Client: The target is a bacterial steroid Delta-isomerase, an enzyme that shifts a double bond within steroids, and the binder is a nanobody.

Target sequence: MPDPVRMEAAVHEYVAAFADGSPERVAALFAEDATVEDPVGTPPHVGREAILVFYAESMKTGAKLTLEGPVRLTADHAVFPFSVHLHWEGSDKRVDVIDTFRFNENNQIIEMRAYFGPLNMHGFA

Starting nanobody: QVQLVESGGGLVQAGGSLRLSCAASGLTFEIYNMAWFRRAPGKEREFVAAIFSDNGMEYYADSVKGRFTISRDHAKNTVSLQMNSLRPEDTAVYYCAANTSPRGSVIAQIMNYEYWGQGTRVTVSA

This is the structural model for those sequences.
């Protein structure tokens, strides 16, 4: 079973990696064969190389993350609320998101799912 | 090789309507998401509207919401922009943009595009 202290630390590292604009730091959290579904309902990104590309492209927005509450932990999941902040076209944009991370026995993320839709996106409409 | 070709631009009086279309040419492909941007003389290019094929979600700039409607014809592999209640400030070159696969978050995909058309001119006279 993964270590809950390491699972919570991975969430904080994820947020910190966005603050630094480092997609490499994000990708390092994932297993080689991990998946990212962002948002849920879209085709997943499969494998660490695809995940690196996904976060590199995502970070081109200048997006920064703010945790909006405590990380929830199960035996192998971390679930957390956060907001995405960025500035685009002369105004601030915000997206309210919940992520889930599922971990393997080596404390690596094997499945990431992001929950949000158009009603959670503010400043775009 | 993906190429995007816009059509439907022209001269119209304020309060009028135009419908822009964008079609892919070259290699057969599925468009994952498509957007319309515009550039007025002397200004930066700005976002107008976007549509995603997998969830059907539509996103609009505040300046056009309620007046413009983006739509996709999946059978024809085209995306259209219905522009109603046009104003002189809508005068611009309108560009179609597209991605053929998900690249980055939905936010990044609304903001950044792999393929761009050459543009079609819309002039709205007072």
């Amino acid at each position: 079973m993964p270590d809950p202290v390491r699972m919570e630390a991975a969430v904080h590292e994820y947020v910190a990696a966005f603050a630094d604009g480092s997609p490499e730091r994000v990708a390092a959290l994932f297993a080689e064969d991990a998946t990212v579904e962002d948002p849920v309902g879209t085709p997943p990104h499969v494998g660490r190389e695809a995940i690196l590309v996904f976060y590199a492209e995502s970070m081109k927005t200048g997006a920064k993350l703010t945790l909006e509450g405590p990380v929830r932990l199960t035996a192998d999941h971390a679930v957390f609320p956060f907001s995405v902040h960025l500035h685009w076209e002369g105004s601030d944009k915000r997206v309210d998101v919940i992520d889930t991370f599922r971990f393997n026995e080596n404390n690596q993320i094997i499945e990431m799912r992001a929950y949000f839709g158009p009603l959670n996106m503010h400043g775009f409409a | 090789q993906v190429q995007l070709v816009e059509s439907g631009g022209g001269l119209v009086q304020a309060g009028g309507s135009l419908r822009l279309s964008c079609a892919a040419s070259g290699l057969t492909f599925e468009i994952y998401n498509m957007a319309w941007f515009r550039r007025a003389p002397g200004k930066e290019r700005e976002f107008v509207a976007a549509i995603f094929s997998d969830n059907g979600m539509e996103y609009y700039a505040d300046s056009v919401k309620g007046r413009f409607t983006i739509s996709r014809d999946h059978a024809k592999n085209t995306v259209s922009l219905q522009m109603n209640s046009l104003r002189p400030e809508d005068t611009a070159v309108y560009y179609c943009a597209a991605n053929t696969s998900p690249r980055g978050s939905v936010i990044a995909q609304i903001m950044n595009y792999e393929y761009w058309g050459q543009g079609t001119r819309v002039t709205v006279s007072a």

What is the site like?

Consultant: It combines target loops, including P39 to H45, a helical stretch from V53 to T61, and hydrophobic residues such as L86, W88, V95 and F124. All structures and binding changes here come from computation, not measurement. Numbering is sequential along each chain, with no antibody scheme.

Client: What does I110→V do in the binder's CDR3?

Consultant: It is predicted to diminish binding. Valine is a carbon shorter, but neither this variant nor the starting nanobody can be placed reliably on the target, so no contact explains the result. The start remains the working design.

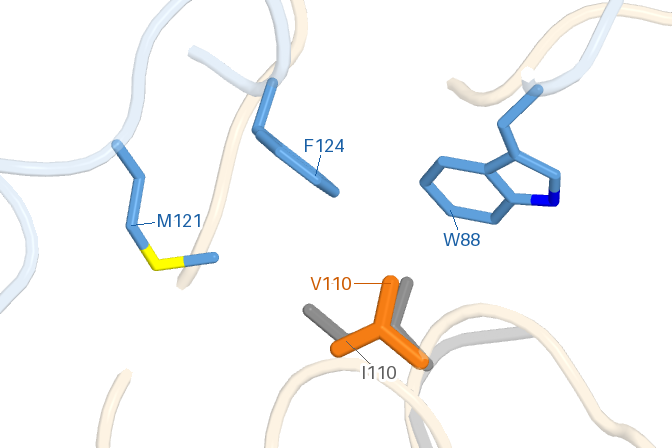
Binder replacement I110→V, with the old side chain gray, the new one orange, and target W88, M121 and F124 blue. These views use one predicted model apiece and draw its polar contacts as dashes; the description keeps to bonds found in a majority of the models.

Client: And G104→L, in the same loop?

Consultant: That is a predicted loss, and glycine stays. Leucine adds bulk and restricts the backbone, though without a dependable pose any cause is a guess.

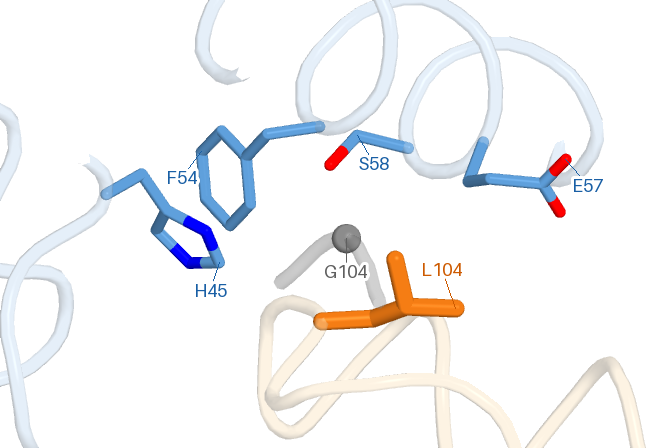
Binder G104→L with target H45, F54, E57 and S58.

Client: What about a charge there, G104→K?

Consultant: Lysine is also predicted to diminish binding and is dropped. The placement remains uncertain, so I cannot assign the charge a partner.

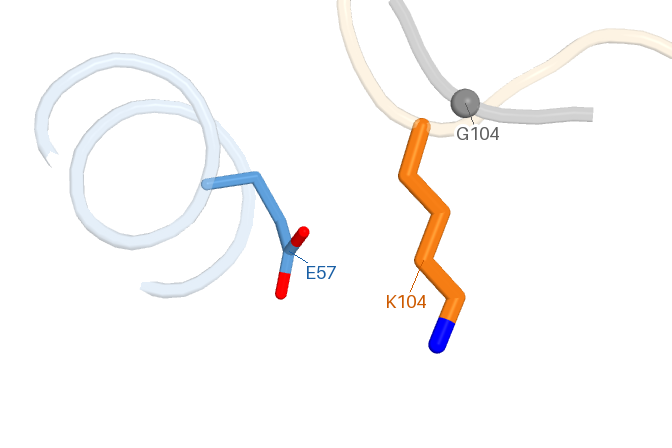
Binder G104→K with target E57, the old binder superimposed on the new pose.

Client: Next door, how does R103→Y fare?

Consultant: It gives a predicted loss, so arginine stays. A flexible, positive side chain becomes a neutral aromatic one, but there is no trustworthy complex to show which property matters.

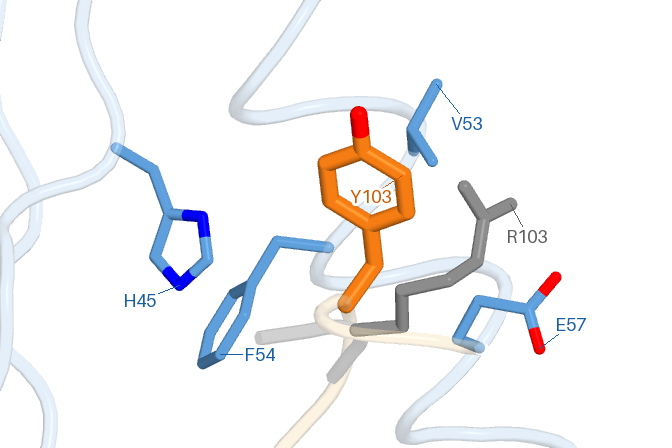
Binder R103→Y with target H45, V53, F54 and E57.

Client: Suppose M57→Y in CDR2 comes with A108→Q and M111→L in CDR3?

Consultant: Together they are predicted to diminish binding, and none is kept. Positions 57 and 108 become larger and more polar, while 111 becomes branched. With the pose unresolved and the replacements combined, none can be singled out.

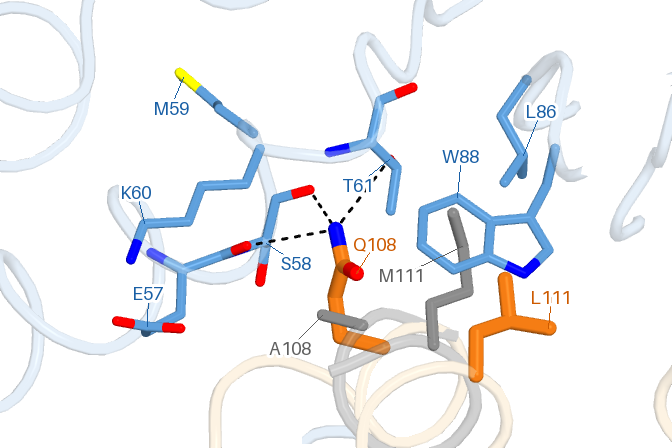
Binder M111→L and A108→Q with target residues including E57, T61, L86 and W88.

Client: What happens with G104→N?

Consultant: Another predicted loss, again with no settled pose. Hydrophobic, charged and neutral polar replacements all fall short here, which suggests that the loop needs glycine's small size or backbone freedom.

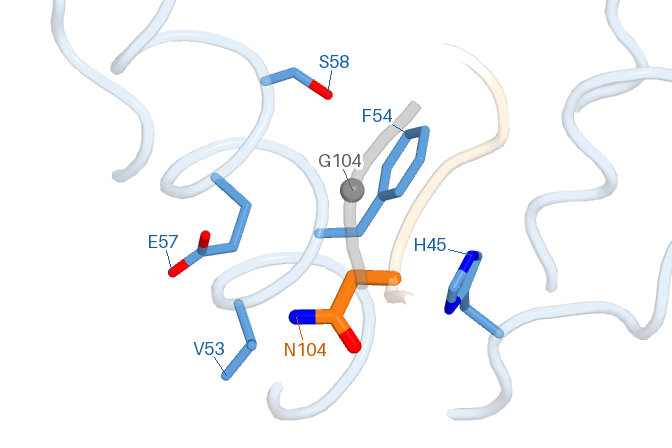
Binder G104→N with target H45, V53, F54, E57 and S58.

Client: And N33→S, in CDR1?

Consultant: That brings a large predicted gain and becomes the working design. The nanobody now takes a well-defined position, yet its S33 makes no persistent contact with the target. The smaller polar side chain may let the binding loops settle differently, but that is inference, since direct contacts do not explain it.

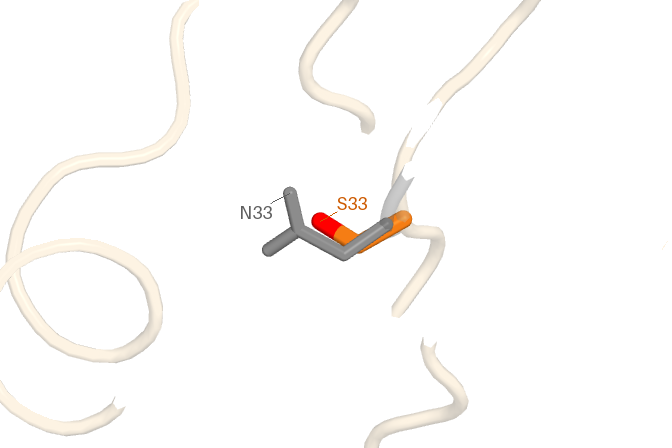
Binder N33→S, with no target residue near enough to show.

Client: What does I107→L do in CDR3?

Consultant: Predicted binding is essentially unchanged, so isoleucine stays. Both isomers rest against target L86, V95 and F124, and this hydrophobic patch seems to accept either branching pattern.

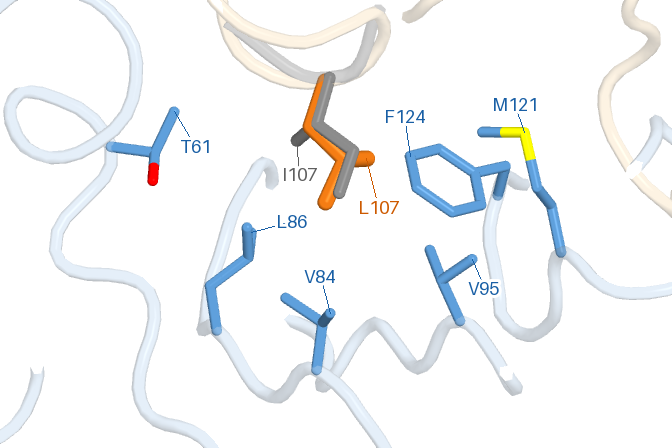
Binder I107→L with target residues including L86, V95 and F124.

Client: What if I107→L comes with N55→D in CDR2 and P102→R in CDR3?

Consultant: The combination is predicted to boost binding, and all three enter the working design. Binder P102 only grazes target H45, whereas R102 hydrogen-bonds to target T42, H45 and the backbone of P43, and lies against that proline. Arginine's reach and hydrogen-bond donors suit such a loop. Binder D55 rests on target T42, where N55 only brushes G41 and T42, and binder L107 keeps the same partners.

Elsewhere, binder F47 meets target F124, and binder S63 hydrogen-bonds to the backbone of target A125. Since I107→L is neutral alone, the gain probably involves the other replacements, but this variant cannot divide the credit.

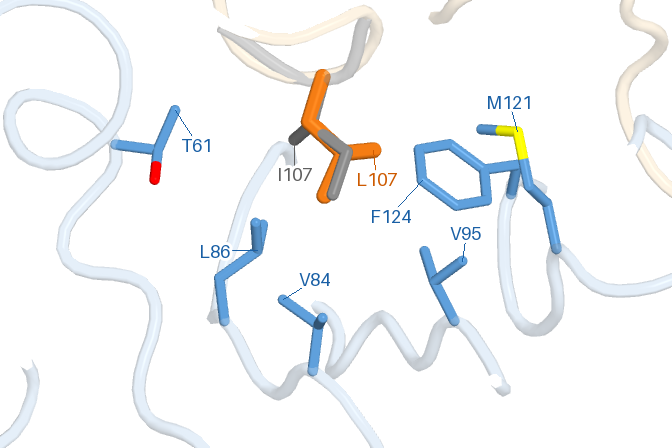
Binder I107→L within the combined variant, with target residues including L86, V95 and F124.

Client: How about M57→F and E58→F in CDR2, plus R102→Q?

Consultant: A predicted loss, so the working design stands. Binder Q102 touches target H45 but lacks arginine's hydrogen bonds. Binder residue 57 shifts from target P118 to P39, while binder residue 58 skims P118 either way. Binder D54 and D55 also lose their contacts with target P43 and T42, respectively, and the backbone bond between binder S63 and target A125 disappears. A looser hold on the P43 loop is a plausible cause, though no replacement is isolated.

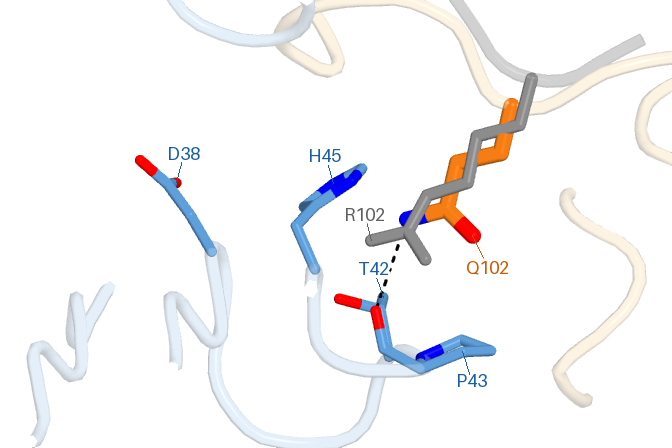
Binder R102→Q with target D38, T42, P43 and H45.

Client: What about Y113→P, toward the end of CDR3?

Consultant: It is predicted to boost binding and is carried forward. Neither residue has a lasting target contact, and the contacts of binder F47 with target F124 and binder L107 with target L86 actually drop out. The interface therefore offers no explanation. Proline restricts the backbone and might steady a useful loop shape.

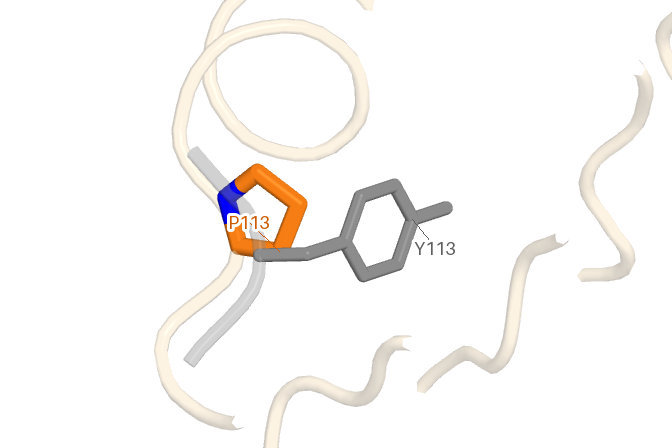
Binder Y113→P, with no target residue close enough to draw.

Client: And R102→M alone?

Consultant: The result is a predicted loss, and arginine stays. In the current working design, binder R102 lies against target P43 and hydrogen-bonds to its backbone. Methionine touches P43 and H45, but its side chain cannot donate that bond. Binder D54 also loses contact with target T42. A new salt bridge between binder R103 and target E57 apparently fails to compensate, which suggests that arginine's polar tip matters at 102.

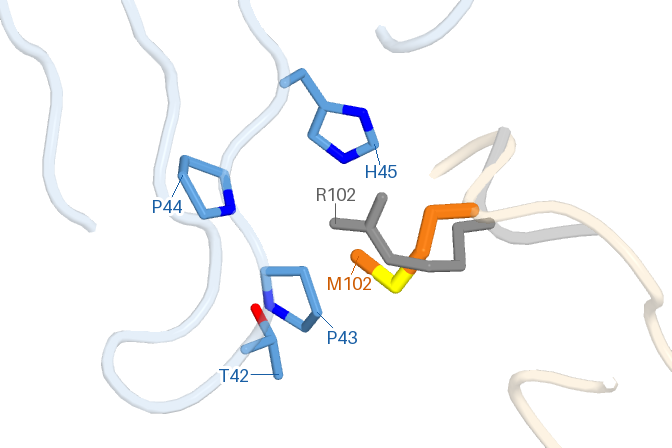
Binder R102→M with target T42, P43, P44 and H45.

Client: What comes of R102→L, R103→H and M111→F, all in CDR3?

Consultant: They are predicted to diminish binding sharply and are discarded. In the working design, binder R102 bonds to target P43, binder R103 lies along target V53 and E57, and binder M111 nestles against target T61, L86 and W88. The variant has no reliable placement at all. Leucine cannot make the side-chain hydrogen bond, histidine has less reach, and phenylalanine is bulkier and stiffer than methionine. Any of these could contribute.

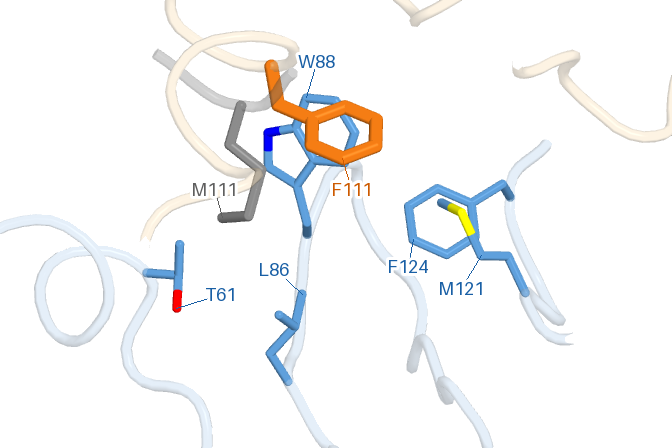
Binder M111→F, overlaid on the earlier design's pose, with target T61, L86, W88, M121 and F124.

Client: And D54→K in CDR2, with R102→W and V106→W in CDR3?

Consultant: That is a large predicted loss, and none is retained. Binder W102 keeps a hydrogen bond to the target P43 backbone and touches T42, P43 and H45, so that bond alone is not enough. Binder K54 reverses a charge and keeps target P43 but loses T42, which binder D55 loses too. Binder V106 fits against target P39 and F116, whereas the much larger tryptophan meets M121 instead.

Binder R103 gains a backbone bond to target F54, and binder L107 regains target L86, so added contacts need not mean improvement. The charge changes or extra bulk may be responsible, but their effects cannot be separated.

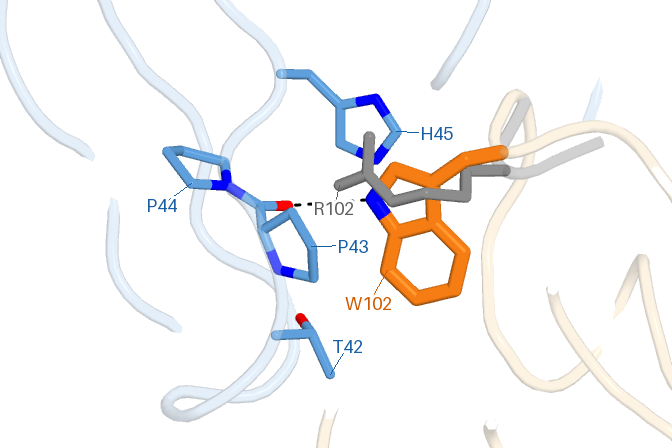
Binder R102→W with target T42, P43, P44 and H45.

Client: How does S53→W fare in CDR2?

Consultant: It yields a predicted gain and joins the working design. Neither serine nor tryptophan consistently touches the target, so contacts leave this unexplained. The large ring might support the nanobody's own loop packing.

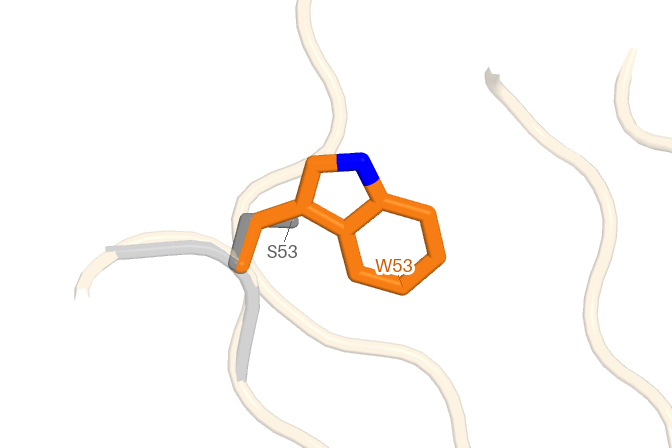
Binder S53→W, with no target residue within drawing range.

Client: What about A108→N in CDR3?

Consultant: Asparagine is predicted to diminish binding, so alanine stays. Binder A108 lightly touches target E57, S58 and T61, while N108 hydrogen-bonds to the E57 backbone. That bond may not repay the cost of stripping water from an amide and fitting it beside the helix.

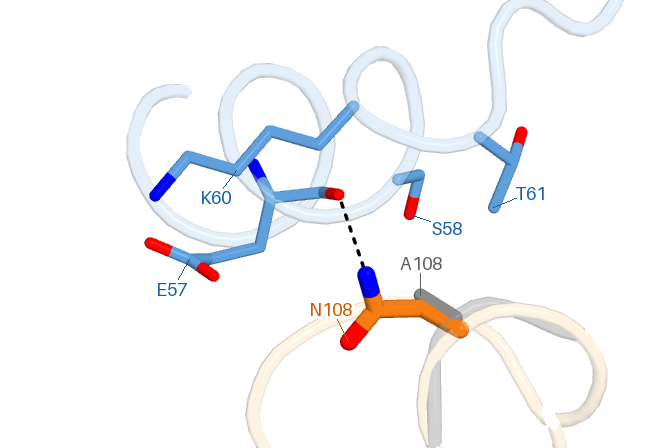
Binder A108→N with target E57, S58, K60 and T61.

Client: And F29→S in CDR1, E58→T in CDR2 and M111→V in CDR3?

Consultant: This variant shows a predicted loss and is set aside. Binder residue 29 has no stable target contact in either form, and binder residue 58 still only skims target P118. The shorter binder V111 keeps target T61 and W88 but no longer reaches L86. Binder D62 loses target A125 and binder L107 loses target V95, although binder F47 regains target F124. Thinner hydrophobic packing could explain it, but so could an internal effect of removing the binder's F29 ring.

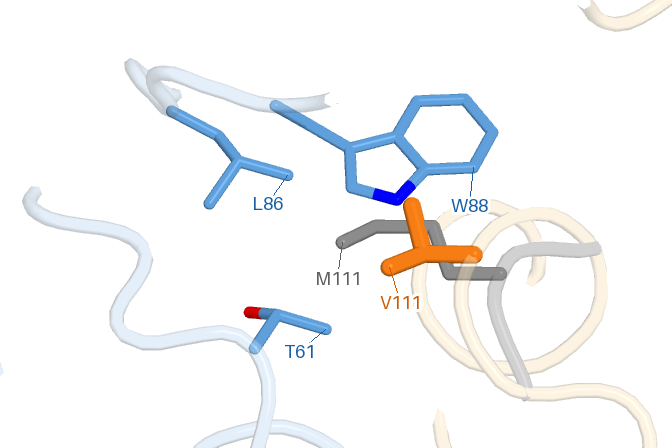
Binder M111→V with target T61, L86 and W88.

Client: Which design comes out best overall?

Consultant: The one carrying N33→S, S53→W, N55→D, P102→R, I107→L and Y113→P. It shows a large predicted gain over the start, with a confidently modelled interface.

Final sequence: QVQLVESGGGLVQAGGSLRLSCAASGLTFEIYSMAWFRRAPGKEREFVAAIFWDDGMEYYADSVKGRFTISRDHAKNTVSLQMNSLRPEDTAVYYCAANTSRRGSVLAQIMNPEYWGQGTRVTVSA

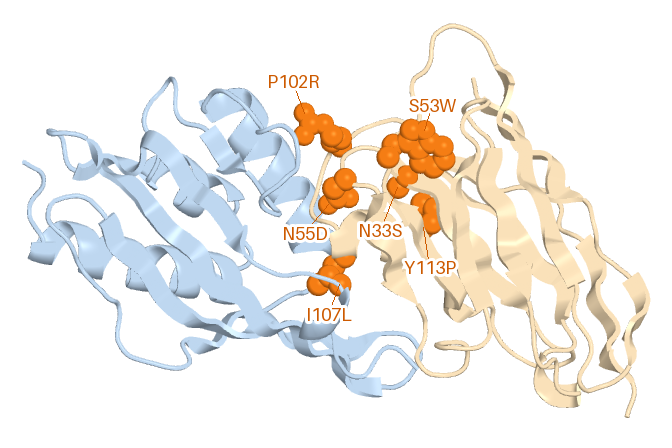
The whole final complex, with the target pale blue, the binder pale orange, and side chains that differ from the start as orange spheres.

Client: So what does this target want from a binder?

Consultant: The predictions favor hydrophobic side chains around target W88, supplied by binder framework residues F37 and F47 and by I110 and M111 in CDR3. The flexible M111 also reaches target T61 and L86. Leucine or isoleucine at binder 107 covers target V95 and F124, and the compact binder V106 fits target P39 and F116. Binder M57 and Y59 meet target P118.

At the target's T42 to H45 loop, they favor polar partners: arginine at binder 102, bonding to the P43 backbone, with aspartates at binder 54 and 55. Binder R103 lies along the target helix, and backbone hydrogen bonds link binder F47, D62 and S105 to target E89, F124 and S58, respectively. Away from direct contact, the binder benefits from S33, W53 and P113.

They argue against replacing binder G104, trading R102 for methionine or R103 for tyrosine, shortening I110, or enlarging A108 to asparagine. Lysine at 54, tryptophan at 106 and replacements of M111 are also suspect, though that evidence comes only from combined variants.